Scientist: The surface this binder covers is a patch of helices and loops on a Vibrio DNA transformation protein, with charged side chains set among hydrophobic ones.

The target sequence is: METMIMARNGIAAVIDNIQRFDGLNSRSMFGGTGYFIDDAMFLLVHEGRAYLRGGPDLTDKLIALGCKQFKFQKRIGCARVQYYNIMDLYFSDPIQTHSLFIQSIENAKVDKDRCQHCDERIRDLPNLQLSIERMLARIDIQDVSGLRTIGSSESFRRLQSIYGLDLNINLLWKLEGAIQGVHFSLLGNAIKNDLLGKISVNEVGRASRLN

The starting minibinder, 71 residues long, is: GPLTLEEGYDAAERLMDKADVNGYTVAEAQAKAEAFVLKNATEEQKKPLMEYVAAFAQEDEEDNKEEAKKR

Predicted starting complex, target first:
């Protein structure tokens, strides 16, 4: 009871403080509430604690100030995101914390401007779904940008190392179609043969389909 | 060593995701994960693992419904 009351009182002050920023909005994120300025997320409130988004020249400051990193514990293990607990700092030095809010907002806006697909989930790409998003997360492909960078063939090879060589080859087509923004049935044989060449150490089940 | 509860959650999840990708229905994937739990889990682990498998299958069914609406 006492811990919950203290956390509620403390977090209410932080939430009240951030109301001063123009363009503030909120929505559910990471099992808590994400706060955004102009659709750029800078703060996560989870279980009565506020976590501030790090970034260039900010993450090292937050760590040096003793702010502990938020851990997102889900079925794919412990994922660390760039959000740092600022509750103690807010009450010990609210002026410094306010300046860190400003720096965090600026970093988040820069990040958002650089990534036009930041809101797009892997499961929302053509051909893909939640199960494939979870599988890709196990090979450290957490977003659309990562999938595009690694590419379909290398992603499929890494998935084979976890799920086995009997993984359905249609997954390779689905991944390439997703990257190209098309339904995988539209991929031509030339593209499919190129992809098969890139994954070919063993030609499990492929030769009979590619004449 | 013996199966931990965390290892059970992870293995059941991997079985169901692979089954989905390999063309099995959610119900078929759920049955595969349940068979794994019955074969490998201790008596104390069976209830939480079975509940997890059911919740995971329901999440996939709900995701399938949302994807169908977008199409």
């Amino acid at each position: 009871m006492e811990t919950m009351i203290m956390a509620r009182n403390g977090i209410a002050a932080v939430i009240d403080n951030i109301q001063r920023f123009d363009g503030l909005n909120s929505r559910s994120m990471f099992g808590g509430t994400g706060y955004f300025i102009d659709d750029a997320m800078f703060l996560l409130v989870h279980e009565g604690r506020a976590y501030l988004r790090g970034g260039p020249d900010l993450t090292d400051k937050l760590i040096a100030l003793g702010c502990k990193q938020f851990k997102f514990q889900k079925r794919i293990g412990c994922a660390r995101v760039q959000y740092y607990n600022i509750m103690d700092l807010y009450f010990s030095d609210p002026i410094q914390t306010h300046s860190l809010f400003i720096q965090s907002i600026e970093n988040a806006k820069v990040d958002k401007d650089r990534c036009q697909h930041c809101d797009e989930r892997i499961r929302d790409l053509p051909n893909l779904q939640l199960s494939i998003e979870r599988m890709l997360a196990r090979i450290d492909i957490q977003d659309v940008s990562g999938l595009r960078t690694i590419g379909s063939s290398e992603s499929f090879r890494r998935l084979q190392s976890i799920y086995g060589l009997d993984l359905n080859i249609n997954l390779l087509w689905k991944l390439e179609g997703a990257i190209q923004g098309v339904h995988f049935s539209l991929l031509g044989n030339a593209i499919k043969n190129d992809l098969l060449g890139k994954i070919s150490v063993n030609e499990v089940g492929r030769a009979s389909r590619l004449n | 060593g013996p199966l931990t509860l965390e290892e059970g959650y992870d293995a059941a999840e991997r079985l169901m995701d692979k089954a989905d990708v390999n063309g099995y229905t959610v119900a078929e994937a759920q049955a595969k994960a349940e068979a794994f739990v019955l074969k490998n889990a201790t008596e104390e682990q069976k209830k939480p693992l079975m509940e997890y498998v059911a919740a995971f299958a329901q999440e996939d069914e709900e995701d399938n419904k949302e994807e169908a609406k977008k199409r």

How do they meet?

Colleague: Binder helix 1 lies across the target's Ser131, Arg134, Met135, Arg138 and Tyr163, reaching the loop around Asp166. Binder helix 3 runs past the target's Arg134, Leu130 and Asp124. Every structure and effect on binding here is computed by a predictive model, not measured. Each round is compared with the working design, the best so far.

Scientist: What does R14M/R71Q do?

Colleague: It scores above the start and becomes the working design. In helix 1, binder Arg14 rests against the target's Arg138 and Tyr163, putting positive charges close together. Met14 keeps the packing without the charge, and binder Glu66 gains a salt bridge to target Arg121. Binder position 71, in a loop, makes no lasting contact either way. Relief of repulsion is plausible, but neither mutation is tested alone.

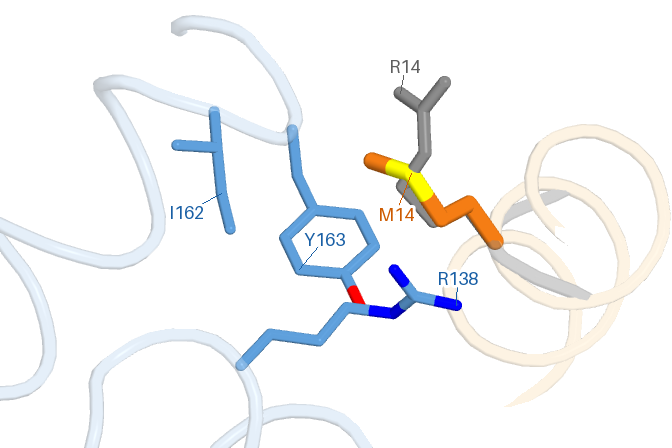
R14M beside target Arg138, Ile162 and Tyr163, with the old binder overlaid on the new pose, the old side chain gray, the new orange and target residues blue. These views use one predicted model apiece and draw its polar contacts as dashes; the text counts only contacts that most of the models share.

Scientist: How does N22S fare, further along helix 1?

Colleague: It ranks worse, so Asn22 stays. The binder's asparagine hydrogen-bonds to the backbone of target Asp166 and Asn168, whereas serine only grazes Asn168, probably because it is too short. Binder Val21 also trades target Leu171 for Ile132, and binder Glu66 loses its salt bridge.

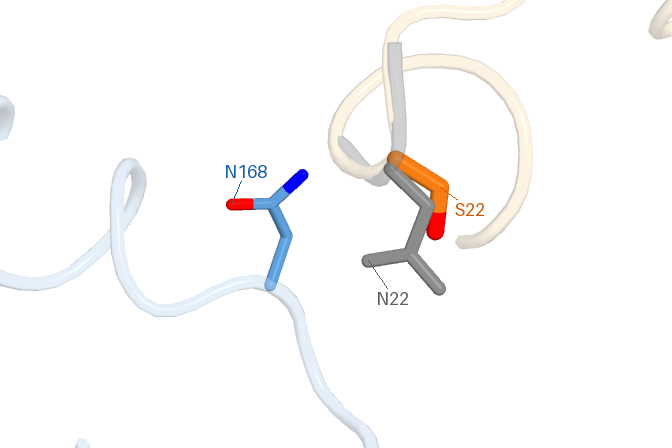
N22S near target Asn168, with the old binder overlaid on the new pose.

Scientist: And D17Y, in the same helix?

Colleague: That comes out far behind in the prediction. Binder Asp17 nestles against target Ser131, Arg134 and Met135 and forms a salt bridge with Arg134. With tyrosine, the binder cannot be placed reliably, so its contacts are unknown. Losing the charge while adding a bulky ring may be more than this site tolerates.

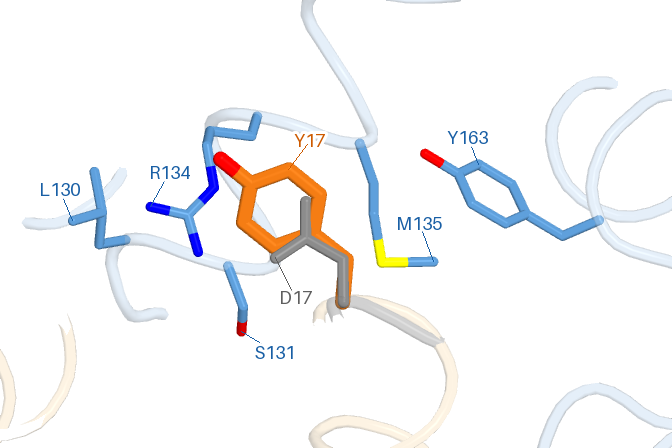
D17Y superimposed on the earlier pose, among target Ser131, Arg134 and Met135.

Scientist: What about D17E?

Colleague: It scores below the working design. Binder Glu17 still touches target Arg134 and Met135, but leaves Ser131, moves its salt bridge to Arg138 and hydrogen-bonds to Tyr163. Binder Met14 also reaches target Ile162. Negative charge alone seems insufficient: the extra methylene apparently carries the carboxylate away from its better partner.

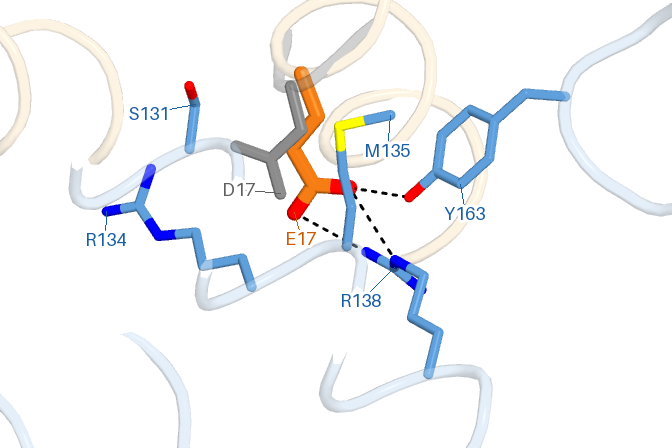
D17E with target Ser131, Arg134, Met135, Arg138 and Tyr163.

Scientist: What happens with E13Y/K18T?

Colleague: The calculation strongly disfavors the pair. In helix 1, binder Glu13 forms a salt bridge with target Arg138. Binder Lys18 lies against target Tyr163, hydrogen-bonds to its backbone and pairs with Asp166. The variant has no dependable placement. Removing those charges could explain it, but the blame cannot be divided from this round.

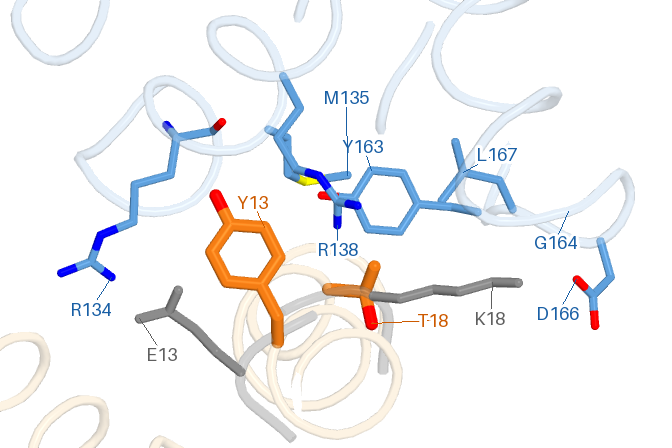
E13Y/K18T with target Arg134, Arg138, Tyr163 and Asp166.

Scientist: Where does D17L land?

Colleague: Behind the working design in the prediction. Binder Leu17 retains the packing against target Ser131, Arg134 and Met135 but cannot form the salt bridge. Elsewhere, binder Met14 picks up target Ile162, while binder Glu66 parts from target Arg121. Together with the glutamate result, this suggests that both charge and length matter at position 17.

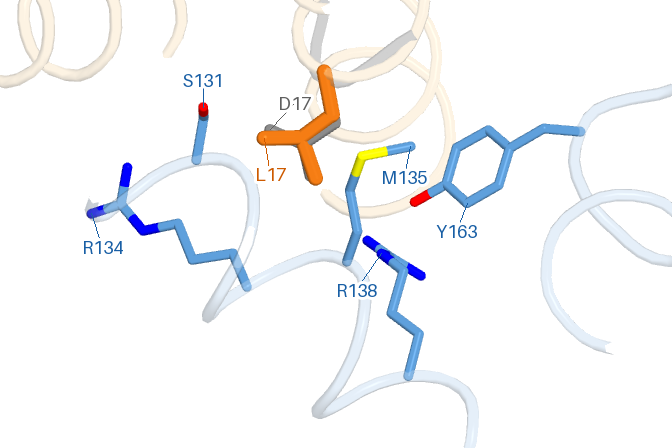
D17L among target Ser131, Arg134 and Met135.

Scientist: Over in helix 3, what does E66H do?

Colleague: It ranks about level, and Glu66 is kept. The binder's glutamate pairs with target Arg121, while histidine finds no stable partner. That salt bridge appears to contribute little, so its loss probably does not explain the N22S or D17L results.

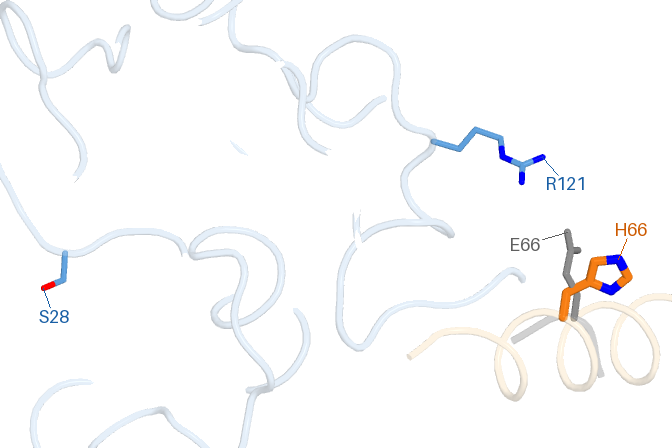
E66H with target Ser28 and Arg121.

Scientist: How about K18M?

Colleague: It scores far below the working design, and the model cannot settle on a bound arrangement. Methionine resembles lysine's hydrocarbon stem but lacks the charged tip that binder Lys18 offers to target Asp166 and the Tyr163 backbone. This single mutation suggests that the tip helps position the binder.

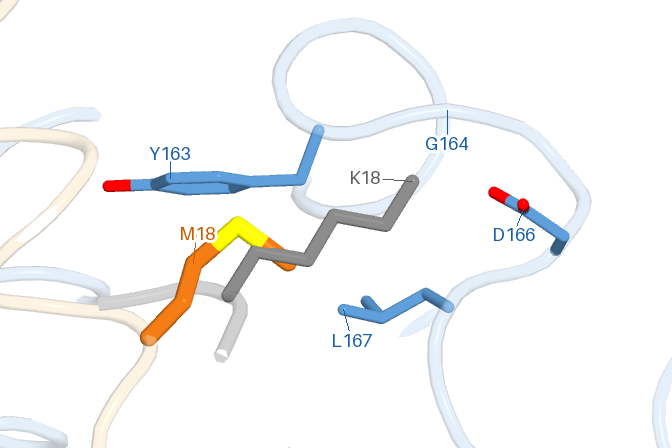
K18M beside target Tyr163, Gly164, Asp166 and Leu167.

Scientist: What comes of D63L, in helix 3?

Colleague: The ranking is essentially unchanged, and Asp63 stays. The binder's aspartate touches target Leu130 and hydrogen-bonds to its backbone; leucine keeps only the packing. The binder shifts, bringing its Asn22 against target Asn168 and separating its Lys70 from target Asp124. These changes may offset each other, or each may matter little.

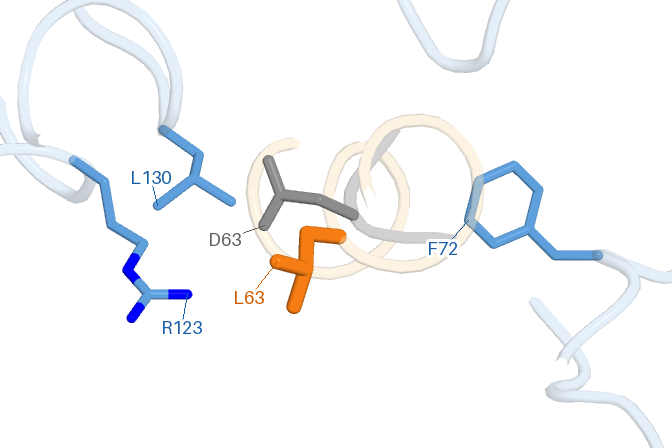
D63L near target Phe72, Arg123 and Leu130, with the old binder superimposed on the new pose.

Scientist: And K70L, near the end of that helix?

Colleague: It scores about the same and is not carried forward. Binder Lys70 forms a salt bridge with target Asp124, whereas Leu70 has no persistent contact and the binder moves. This charge pair also looks dispensable, as can happen when water solvates the partners well.

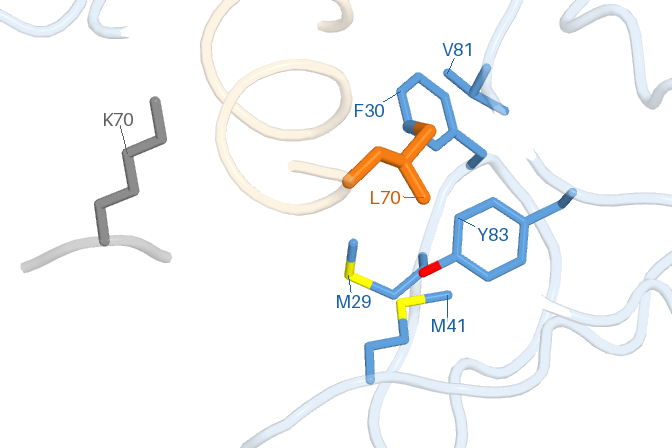
K70L with target Met29, Phe30, Met41, Val81 and Tyr83, the old binder overlaid on the new pose.

Scientist: Back in helix 1, what about D10Y?

Colleague: It ranks far worse. Binder Asp10 pairs with target Arg138, while tyrosine merely brushes Arg138 and Ile162. Further along, binder Asn22 loses its hydrogen bond to the target's Asp166 backbone. The ring seems to give up a useful charge pair without gaining real packing.

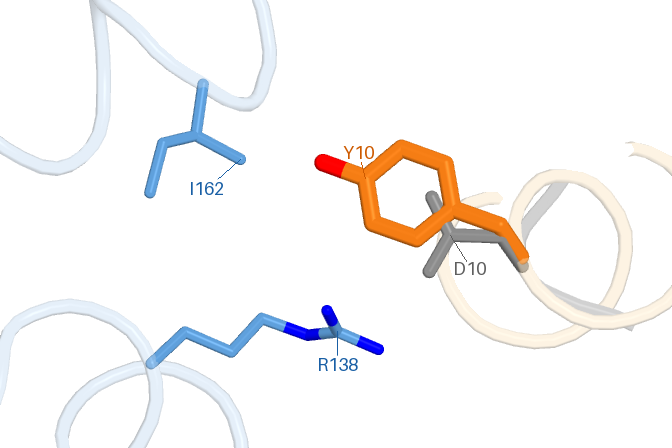
D10Y beside target Arg138 and Ile162, with the old binder placed on the new pose.

Scientist: How does N22Q compare?

Colleague: It comes out ahead in the prediction and joins R14M/R71Q in the working design. Binder Gln22 preserves asparagine's hydrogen bonds to the backbone of target Asp166 and Asn168, and adds packing against Leu167 and Asn168. The extra methylene probably lets the side chain lie along the loop while its amide stays engaged.

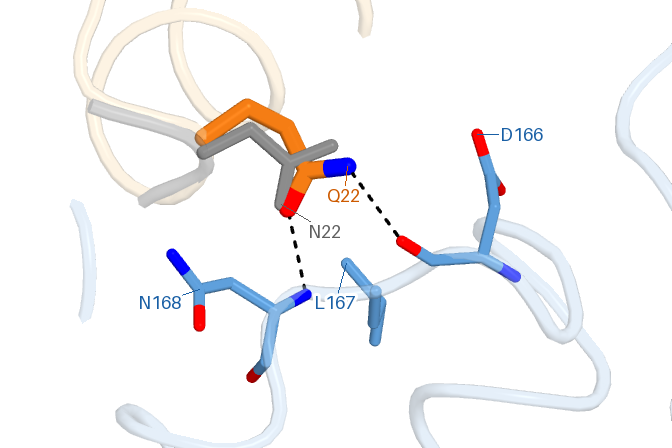
N22Q with target Asp166, Leu167 and Asn168.

Scientist: What does Q22M do from there?

Colleague: The calculation disfavors it, so Gln22 remains. Binder Met22 rests against target Asp166, Leu167 and Asn168, but the backbone hydrogen bonds disappear. Taking serine, asparagine, glutamine and methionine together, this loop seems to prefer an amide with enough reach to pack as well.

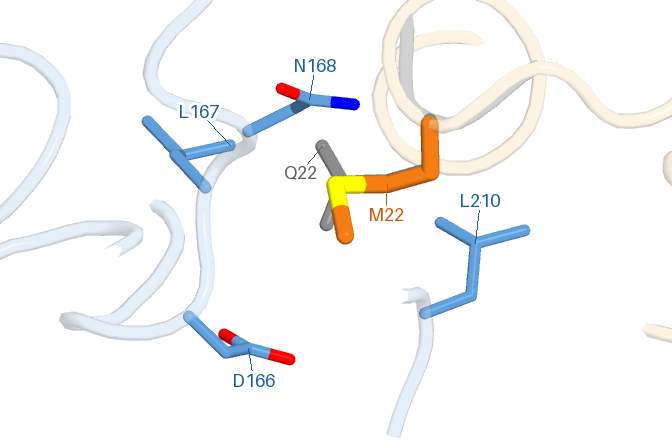
Q22M near target Asp166, Leu167 and Asn168, with the old binder overlaid on the new pose.

Scientist: And M14W?

Colleague: It falls far behind in the prediction. Binder Trp14 touches target Arg138 and Tyr163, just as Met14 does. Binder Asp10 gains a backbone hydrogen bond with target Arg138, while binder Val21 loses target Leu171. The large ring may disturb the seating of helix 1, but the contacts do not explain so large a drop.

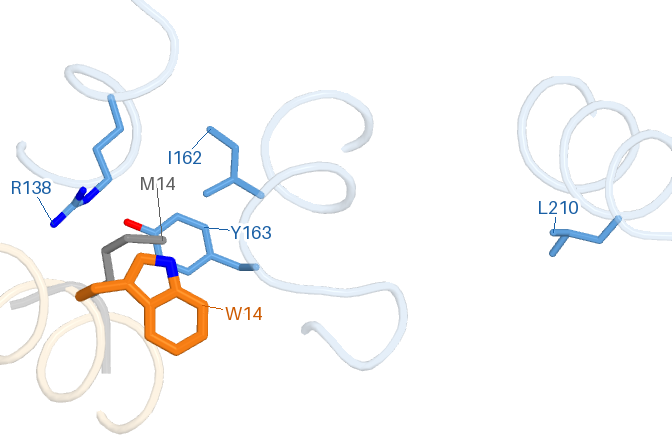
M14W among target Arg138, Ile162 and Tyr163.

Scientist: What is the result for D60Y, in helix 3?

Colleague: It scores below the working design. Binder Asp60 forms a salt bridge with target Arg134, which tyrosine replaces with a hydrogen bond. Binder Glu59 now pairs with that arginine and binder Glu13 touches it, while binder Gln22 loses packing against target Asn168. The rearrangement apparently does not make up for the missing carboxylate.

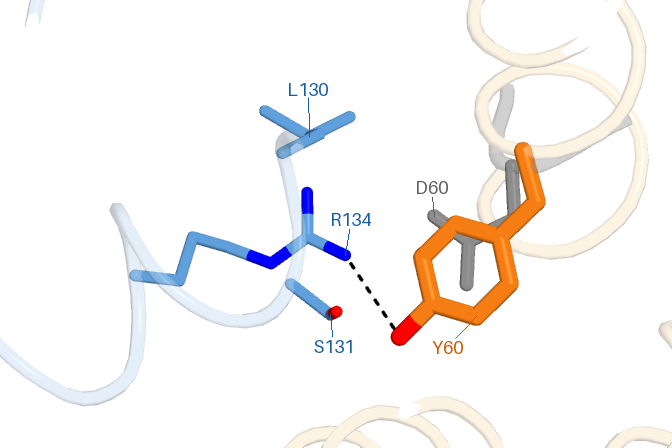
D60Y with target Leu130, Ser131 and Arg134.

Scientist: How does K18E fare?

Colleague: It ranks far worse, with no trustworthy pose to inspect. Binder Lys18 here lies against target Tyr163 and Leu167, bonding to the Tyr163 backbone and Asp166. Glutamate would put negative charge near that aspartate. Since neutral methionine also fares badly, losing lysine's tip may be explanation enough, without any repulsion.

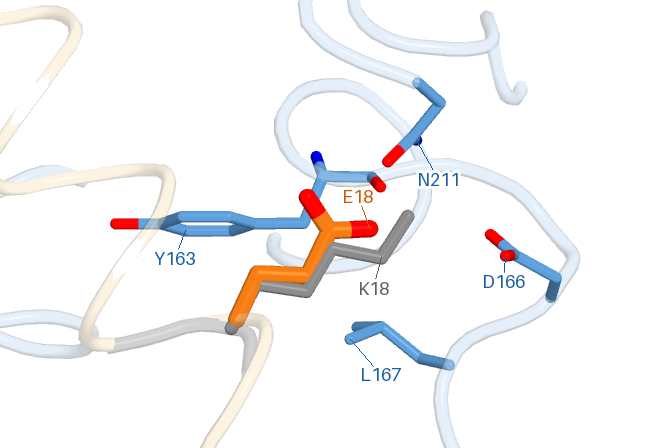
K18E superimposed on the earlier pose, beside target Tyr163, Asp166 and Leu167.

Scientist: What about E67F, in helix 3?

Colleague: The calculation strongly favors it, and it enters the working design. Binder Glu67 only skims target Arg123 and Leu128, whereas Phe67 lies against Asn127 and Gln129. Polar side chains like these still offer flat amides and methylenes for a ring to rest on. Target Gln129 now hydrogen-bonds to binder Asp63 and Asn64 instead of Asp20. Binder Glu59 gains a salt bridge to target Arg134, and binder Lys70 loses its bridge to target Asp124. The benefit probably combines ring packing with a better seated helix 3.

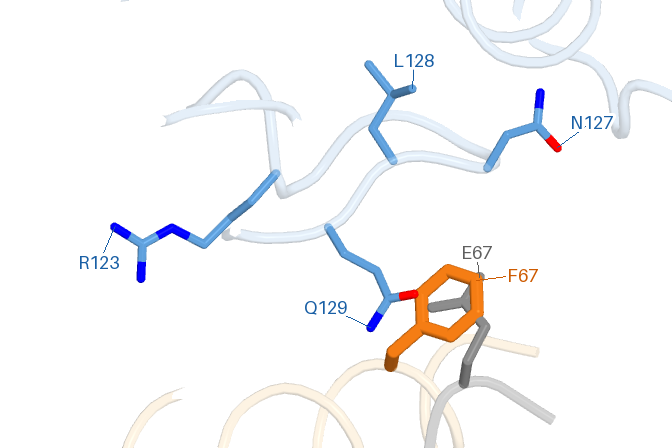
E67F with target Arg123, Asn127, Leu128 and Gln129.

Scientist: What does D17L do on this background?

Colleague: It again ranks worse, and Asp17 stays. Binder Leu17 keeps the packing against target Ser131, Arg134 and Met135 but gives up the salt bridge. Binder Val21 gains contacts with target Leu167 and Asn168, and binder Asp63 presses against target Gln129. However, binder Lys18 leaves target Leu167, and binder Asp20 leaves target Ser131. The preference for aspartate holds on both backgrounds.

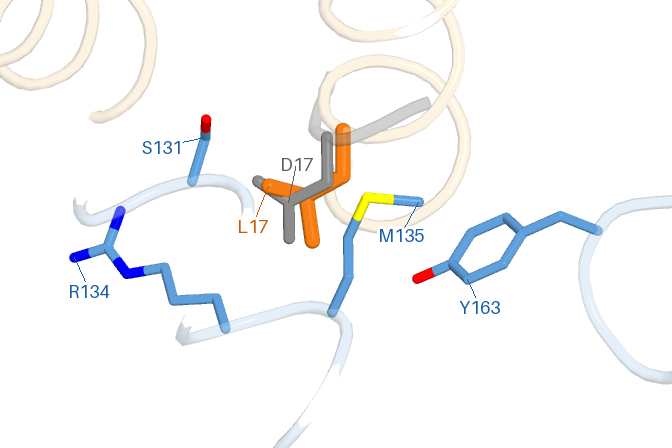
D17L beside target Ser131, Arg134, Met135 and Tyr163.

Scientist: Which design ranks best overall?

Colleague: The one carrying R14M/N22Q/E67F/R71Q. It scores far above the start and has a confidently predicted interface, though whether it really binds is unknown.

Its sequence is: GPLTLEEGYDAAEMLMDKADVQGYTVAEAQAKAEAFVLKNATEEQKKPLMEYVAAFAQEDEEDNKEFAKKQ

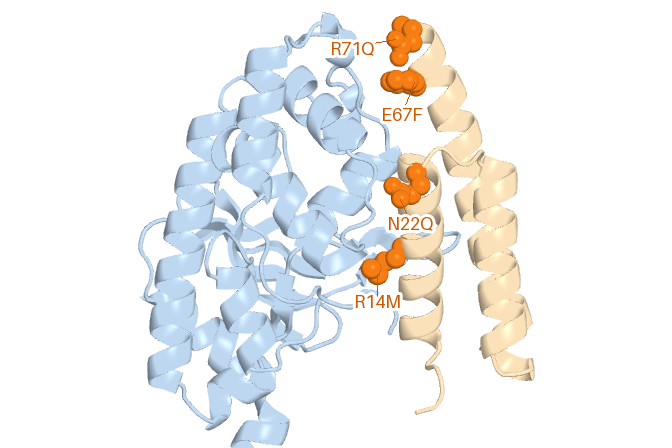
The whole final complex, with the target pale blue, the binder pale orange and the R14M/N22Q/E67F/R71Q side chains as orange spheres.

Scientist: So what does this target want from a binder?

Colleague: The predictions favor acidic side chains facing the target's central arginines: binder Asp10 at Arg138, and binder Asp17 and Asp60 at Arg134. They favor binder Lys18 against target Tyr163 and Asp166, Gln22 bonding to the backbone of the neighboring target loop, and Phe67 over target Asn127 and Gln129. At binder position 14, neutral, flexible methionine appears suitable, though its advantage over arginine is never isolated.

They disfavor tyrosine in place of those aspartates, a longer or neutral side chain at binder position 17, tryptophan at 14, and loss of the positive charge at 18 or the amide at 22. The substitutions at binder positions 63, 66 and 70 make little difference, so the predicted value of a salt bridge or hydrogen bond depends on where it sits.